Interviewer: The target is a lysophospholipase L1-like esterase from Thermotogota. Its sequence: MNTVVCIGDSITYGRVGVSYFEMLKSEFGGKYRFINSGINGNLSYDVLKRIDGVTSLKPDIAVLLVGTNDVWATYSEKTMKAYIRKNRLPERPSKESYARNFAEILQRLKTASIAHIGVMSLPLITEEPEHILFKRSVEYSELIKKITSQMDLCYIDLNERQRDYLTKNKKSPSSGREVSWEFTLRIIFKHILLRKSWDALSQENGFLLTVDHVHQNSTGAALIKDCASEFLKRL

The binder is a nanobody, numbered sequentially rather than by an antibody scheme. It starts as: QLQLVESGGGLVQAGGSMRLSCAASGFTGNYIMGWHRQAPGKQRELVAKIYKGTTVYDDSVKGRFTISRDNTKNTVYLQMNSLKVEDTAVYYCAAAEIRRSDYDEYWGQGTQVTVSS

The predicted pose of the binder on its target:
């Protein structure tokens, strides 16, 4: 049975928010063995640092989703310093450092005898097109598309898919909503302490795709799963 | 380093009372603490949770069970009154450490509660 590894961060790890990985595993579990290689808080640097350990599992198929934390780190000096400290980063995260690390990740995957490699653009960060994190999620996704195409690997257009969904379904702009780690912390507390489902929390706060601007509700997770499923079905 | 140790379980007659204790060691921050139980052949289920005076109970135990904590002893208690045969289970102490974009759960090894008719 061929093995699929999903490589990423907390969105792939899938404990906070609805898990696209579990949806994908449920759809294809009769055909593929799935390995979850998501690690909470990973930036591109972190994934690069561990990538040889992932390729040593000798997967037949790899699906890569990394960069959301790289973008998030650029939001403020507070977030930048927190990521540098917690992840022991050797430099300040930037678009340039992301591009370098991402290209090296793809090179390592390409040379690891993996038969099929799917490379996802980023899910949206916030659902407000004028927010800097939203714009940067798009900007980094364009970079992903460029690098992936230059390396002749399969680009999976998740960011485009989520933007299209948002455009078709968002009824009104929502400004002034808190975008912070403290907001995410309160969402997690409500889920764990008060037993509110991720979807209930998402609806309570008026989100279409996420629970906290980043981690996915059932709709957002299904879009990620559908993108990965379409890639797997072409193999 | 982080440990949760349950005590207080045993055999009790239906209608009786029992108090479970959970000593937590190595915990230095704020944690959601709670009790879960697993009856034979069933999945583990929530009993009660507590965080800073906020308490949550499963409907099956509301009005009969009370969760409390003593922060000076880092100990969580479950007072079980009006016990029923269906309360028979292994009771597990649990803690959840909540972080930015993540949480971890820690579990004790469990204590048996057996309610006889």

What is the site like?

Designer: It combines a hydrophobic helical stretch, including target L185, I188, F189, I192 and L193, with loops bearing R15, N40 and R195. All structures and binding effects here are computed, not measured. Each trial mutates the template, meaning the best design so far.

Interviewer: Give me a call on Y103D in the binder: keep, cut, or indifferent?

Designer: Cut; predicted binding worsens greatly. This CDR3 tyrosine lies against target R15, V16, I188 and I192, and its backbone hydrogen-bonds to R15. With aspartate, no reliable pose emerges. A small, charged group probably cannot cover that largely nonpolar surface.

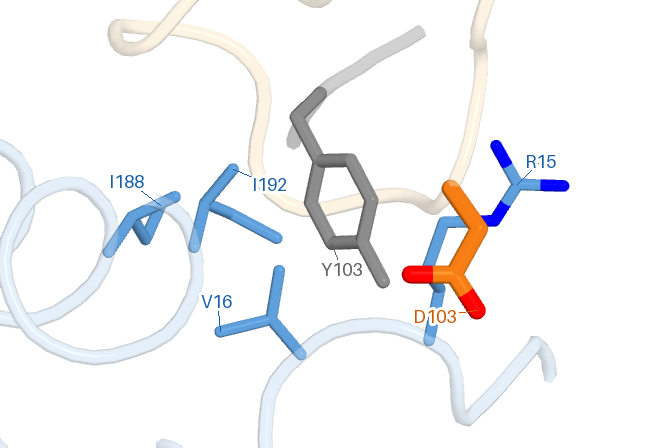
Y103D overlaid on the earlier design's pose, with the old side chain gray, the new one orange, and target R15, V16, I188 and I192 blue. Each close-up shows one of several predicted models, with close polar atoms joined by dashes; only those that persist from model to model count as bonds in the text.

Interviewer: Does R99N cost us anything in binding?

Designer: Yes, predicted binding drops. R99, in CDR3, only grazes target L185 and I188, and the variant cannot be placed with confidence, so the contacts leave the loss unexplained.

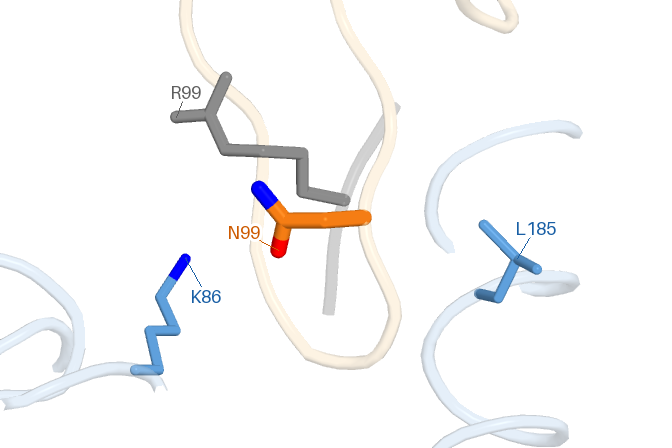
R99N with target K86 and L185.

Interviewer: True or false: with I98L, the binder no longer binds as well as the template.

Designer: True, it is predicted to bind less well. Isoleucine at this CDR3 position meets target L185, I188, F189 and I192. Leucine keeps only L185 and F189, and binder I32 loses F189. The side chains are equal in size, so branching probably decides the fit.

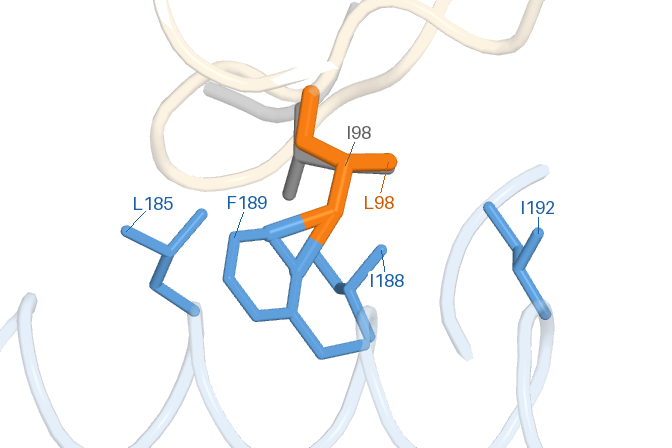
I98L with target L185, I188, F189 and I192.

Interviewer: If Y103L goes in, is the complex more or less stable?

Designer: Far less stable, by prediction. Tyrosine's contacts with target R15, V16, I188 and I192 give way to an uncertain pose. Hydrophobicity alone seems insufficient here.

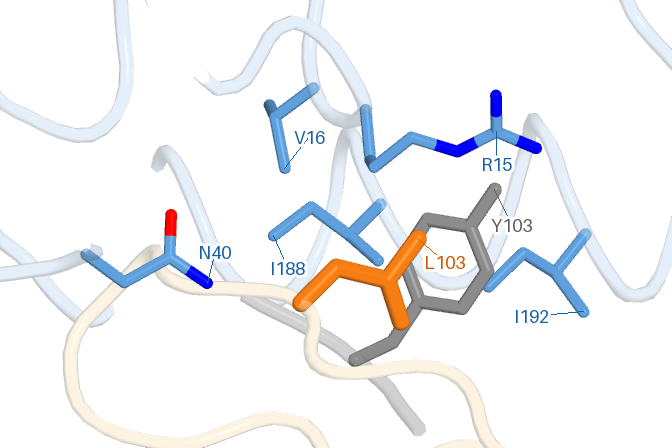
Y103L with target R15, V16, N40, I188 and I192.

Interviewer: Will V56M, D58E, R99M and R100W together let the binder engage more strongly?

Designer: No, less strongly, as modelled. In the template's CDR2, V56 touches target L193 and D58 forms a salt bridge with target R195. In CDR3, R99 makes little contact and R100 rests on target W181. The variant has no trustworthy pose, and no single mutation can take the blame.

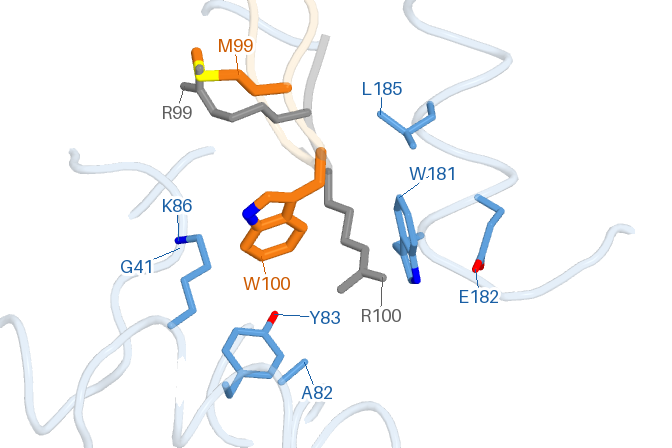
R100W and R99M with target Y83, K86, W181, E182 and L185.

Interviewer: What's your call on R100D: keep, cut, or indifferent?

Designer: Cut; computed binding worsens. Aspartate gains a salt bridge to target K86 but gives up arginine's packing against target W181. The new charge pair apparently does not repay that loss.

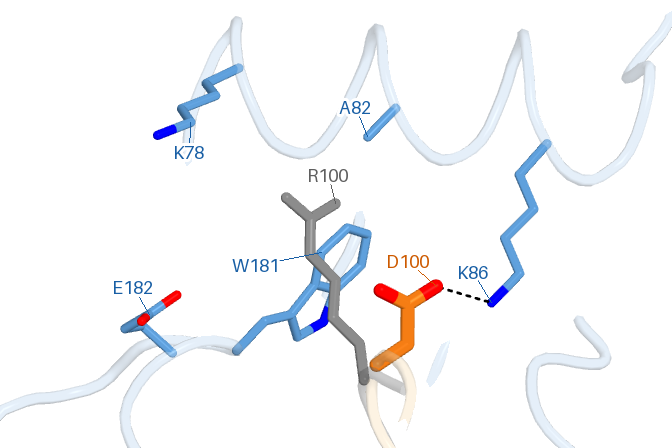
R100D with target K86, W181 and E182.

Interviewer: Does S101R cost us any binding?

Designer: No, it gains predicted binding and enters the template. The CDR3 serine only brushes its surroundings. Arginine hydrogen-bonds to target N69 and Y83 and lies against W181 and T184, while binder R100 gains a salt bridge to target E182. Its length probably lets it reach polar partners that serine cannot.

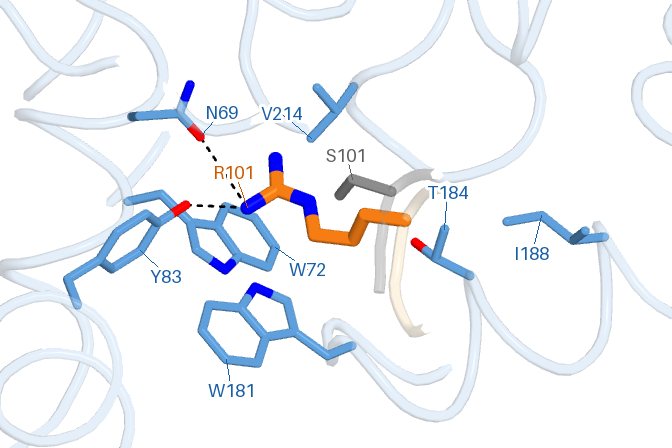
S101R with target N69, W72, Y83, W181 and T184.

Interviewer: True or false: adding R100D to this new template weakens binding.

Designer: True, the prediction is weaker. Aspartate again pairs with target K86, now sacrificing both the W181 packing and the E182 salt bridge, which looks like a poor exchange.

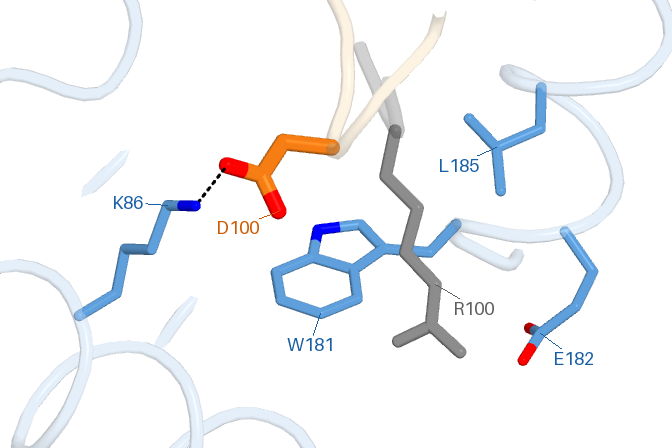
R100D with target K86, W181, E182 and L185.

Interviewer: With Y51G, T54I, R100D and D102Y together, is the complex more or less stable?

Designer: More stable, as computed, and all four join the template. In CDR2, glycine gives up tyrosine's packing on target F189 and L193, but I54 settles against L193 and binder K52 reaches F189. In CDR3, D100 trades target W181 and E182 for K86. Y102 replaces aspartate's hydrogen bond to target N40 with one to the G41 backbone, and contacts S10, N40 and G41.

Elsewhere, binder A96 gains target I192, and binder Y103 gains target W198 while its backbone loses the bond to R15. Broader packing may explain the gain, but no mutation earns separate credit, and R100D alone is unfavorable.

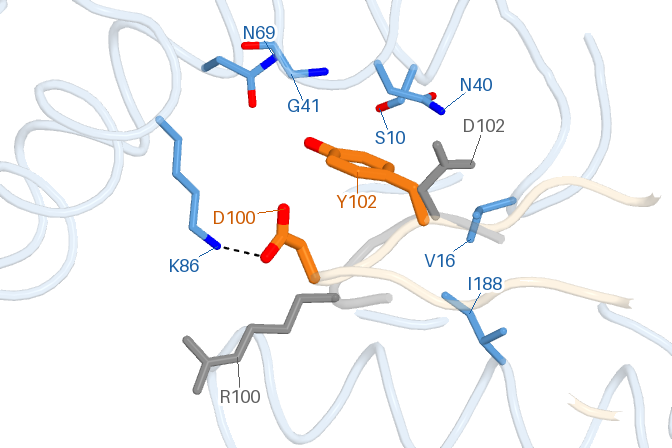
D102Y and R100D with target S10, N40, G41 and K86.

Interviewer: Will R99H let the binder engage more strongly?

Designer: No, about as strongly in the prediction, so the template keeps arginine. Neither residue holds a steady contact with the target. Binder R101 merely swaps packing on target W72 for Y83.

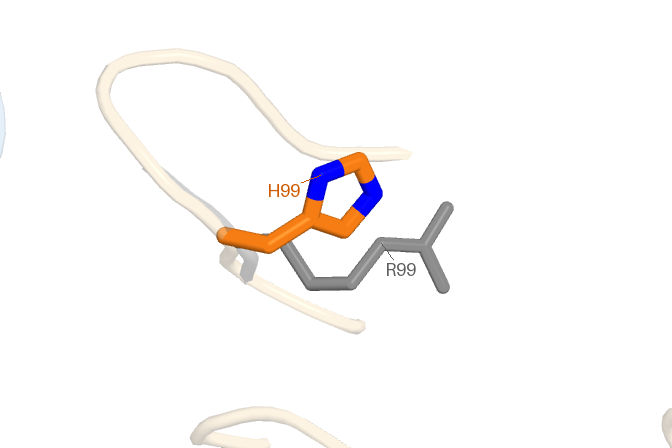
R99H, with no target residue close enough to draw.

Interviewer: Keep, cut, or indifferent on Y103R?

Designer: Cut; predicted binding falls sharply. In this template, the tyrosine side chain hydrogen-bonds to the backbone of target R15 and nestles among R15, V16, I188, I192 and W198. Arginine yields no dependable pose. Its positive charge probably sits poorly among nonpolar groups and beside another arginine.

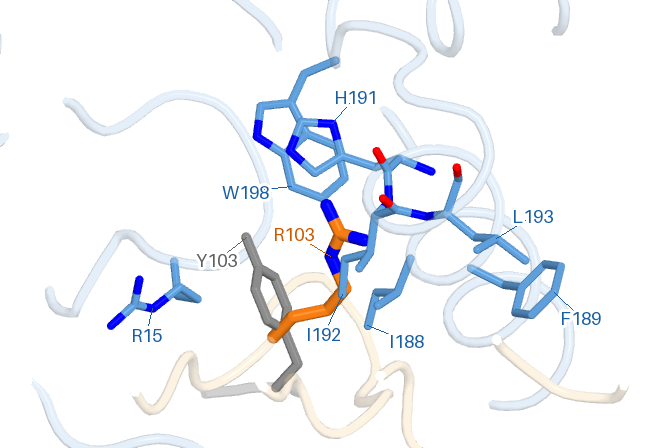
Y103R overlaid on the earlier design's pose, with target R15, I188, I192 and W198.

Interviewer: Do G51Y, I98L, R101G and E105L together cost us anything?

Designer: Yes, modelled binding declines. Y51 regains target F189 and L193, but L98 exchanges target I188 and I192 for L185. G101 loses arginine's hydrogen bonds and close packing, and L105, in CDR3, loses glutamate's salt bridge to target R15. Binder K49 gains target I192, while binder K52 and D100 lose F189 and K86 respectively. This trial cannot apportion the cost.

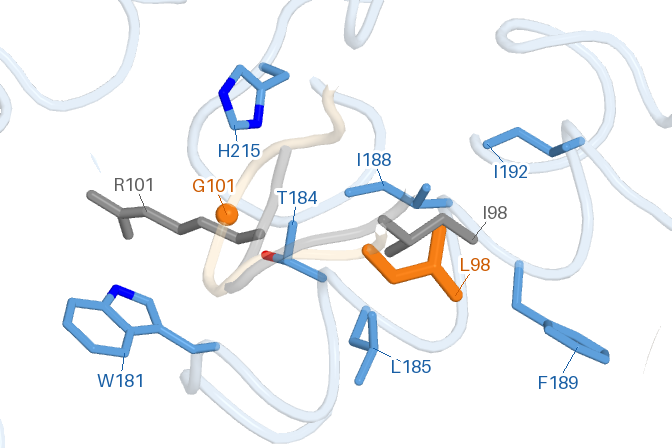
R101G and I98L with target W181, T184, L185, I188 and I192.

Interviewer: True or false: with Y103I, the binder falls short of the template.

Designer: True, it is expected to bind far less well. Isoleucine touches the same target residues as tyrosine but loses the hydrogen bond to R15, and its backbone bonds to N40. Other contacts shift: binder Y102 and D104 gain hydrogen bonds, I32 and L46 lose packing, and V56 moves from target L193 to R195. Given aspartate, leucine and arginine too, I infer that this spot needs tyrosine's ring, its hydroxyl, or both.

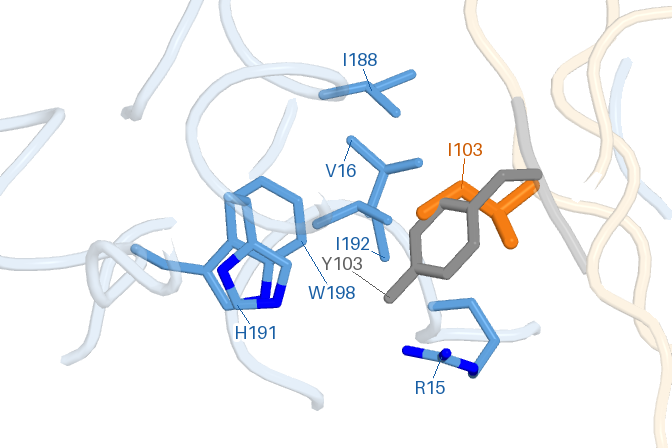
Y103I with target R15, V16, I188, I192 and W198.

Interviewer: If Y31T goes in, is the complex more or less stable?

Designer: More stable, by prediction, so it joins the template. Neither residue at this CDR1 position touches the target consistently, so the contacts do not explain the gain.

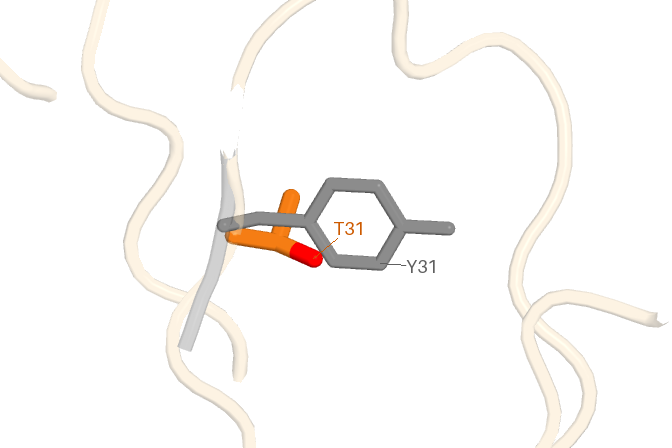
Y31T, with no target residue near enough to show.

Interviewer: Will Y102L let the binder engage more strongly?

Designer: No, far less strongly, as computed. Leucine retains target N40 but loses S10 and G41, including the hydrogen bond to the G41 backbone. Binder D104 also loses target Y13, and binder E105 its salt bridge to R15. Tyrosine may both anchor itself and position the neighboring stretch of CDR3.

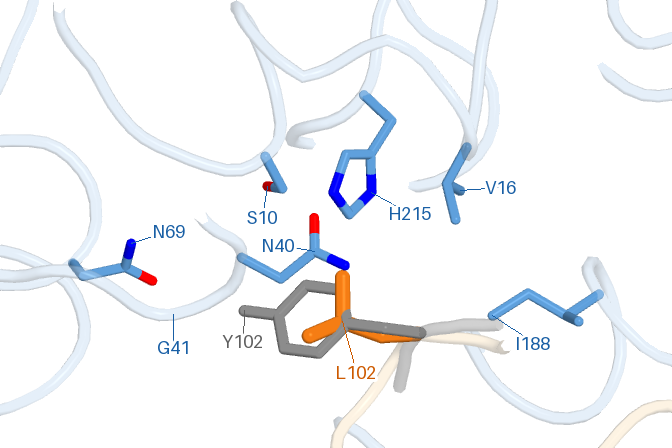
Y102L with target S10, N40 and G41.

Interviewer: Give me a call on G51M: keep, cut, or indifferent?

Designer: Cut; predicted binding worsens. Methionine presses against target F189 and L193, which glycine only skims. However, binder I32 and K52 lose F189, and binder I98 loses target I192. In this template, bulk at position 51 may keep other residues off the helix. K52 also loses F189 in the combination that restores Y51.

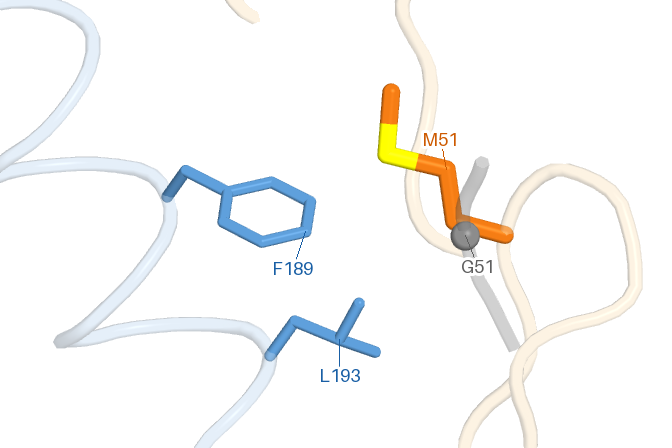
G51M with target F189 and L193.

Interviewer: Does K49W cost us anything?

Designer: Yes, a great deal of predicted binding. This CDR2 lysine hydrogen-bonds to the backbone of target I192. Tryptophan only leans against I192, while binder I98 loses that residue and binder Y102 loses its bond to target G41. The bulky ring probably removes a polar anchor and disturbs the fit of CDR3.

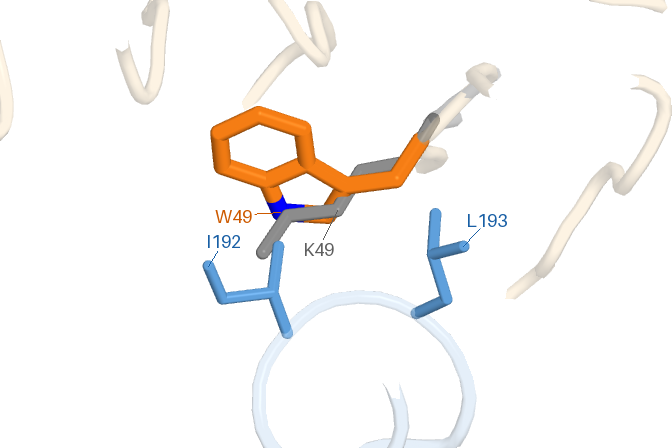
K49W with target I192 and L193.

Interviewer: Which design is best overall?

Designer: The one carrying Y31T, Y51G, T54I, R100D, S101R and D102Y. It is predicted to bind far better than the start, with a confidently modelled interface. Its sequence: QLQLVESGGGLVQAGGSMRLSCAASGFTGNTIMGWHRQAPGKQRELVAKIGKGITVYDDSVKGRFTISRDNTKNTVYLQMNSLKVEDTAVYYCAAAEIRDRYYDEYWGQGTQVTVSS

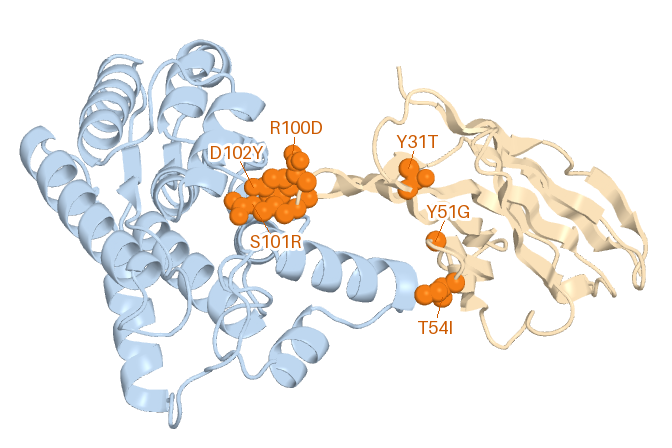
The final complex, with the target pale blue, the binder pale orange, and side chains that differ from the start as orange spheres.

Interviewer: What does this target want from a binder?

Designer: The predictions favor a CDR3 with a long hydrogen-bond donor followed by two tyrosines. Binder R101 reaches target N69 and Y83, binder Y102 covers target S10, N40 and G41, and binder Y103 sits between the R15 loop and the hydrophobic helix. Acidic binder residues flank them, with D100 pairing with target K86, and D104 and E105 with target R15. D100, though, is favored only as part of its combination.

Along target I188, F189, I192 and L193, the favored design uses branched hydrophobic side chains at binder I32, I54, V56 and I98, leaves room with G51, and bonds to the helix backbone through K49.

The predictions argue most strongly against replacing Y103, putting leucine at 102 or putting tryptophan at 49. They also disfavor leucine at 98, asparagine at 99 and methionine at 51. Even on this hydrophobic surface, a nonpolar side chain seems to help only when its shape lets its neighbors keep their contacts.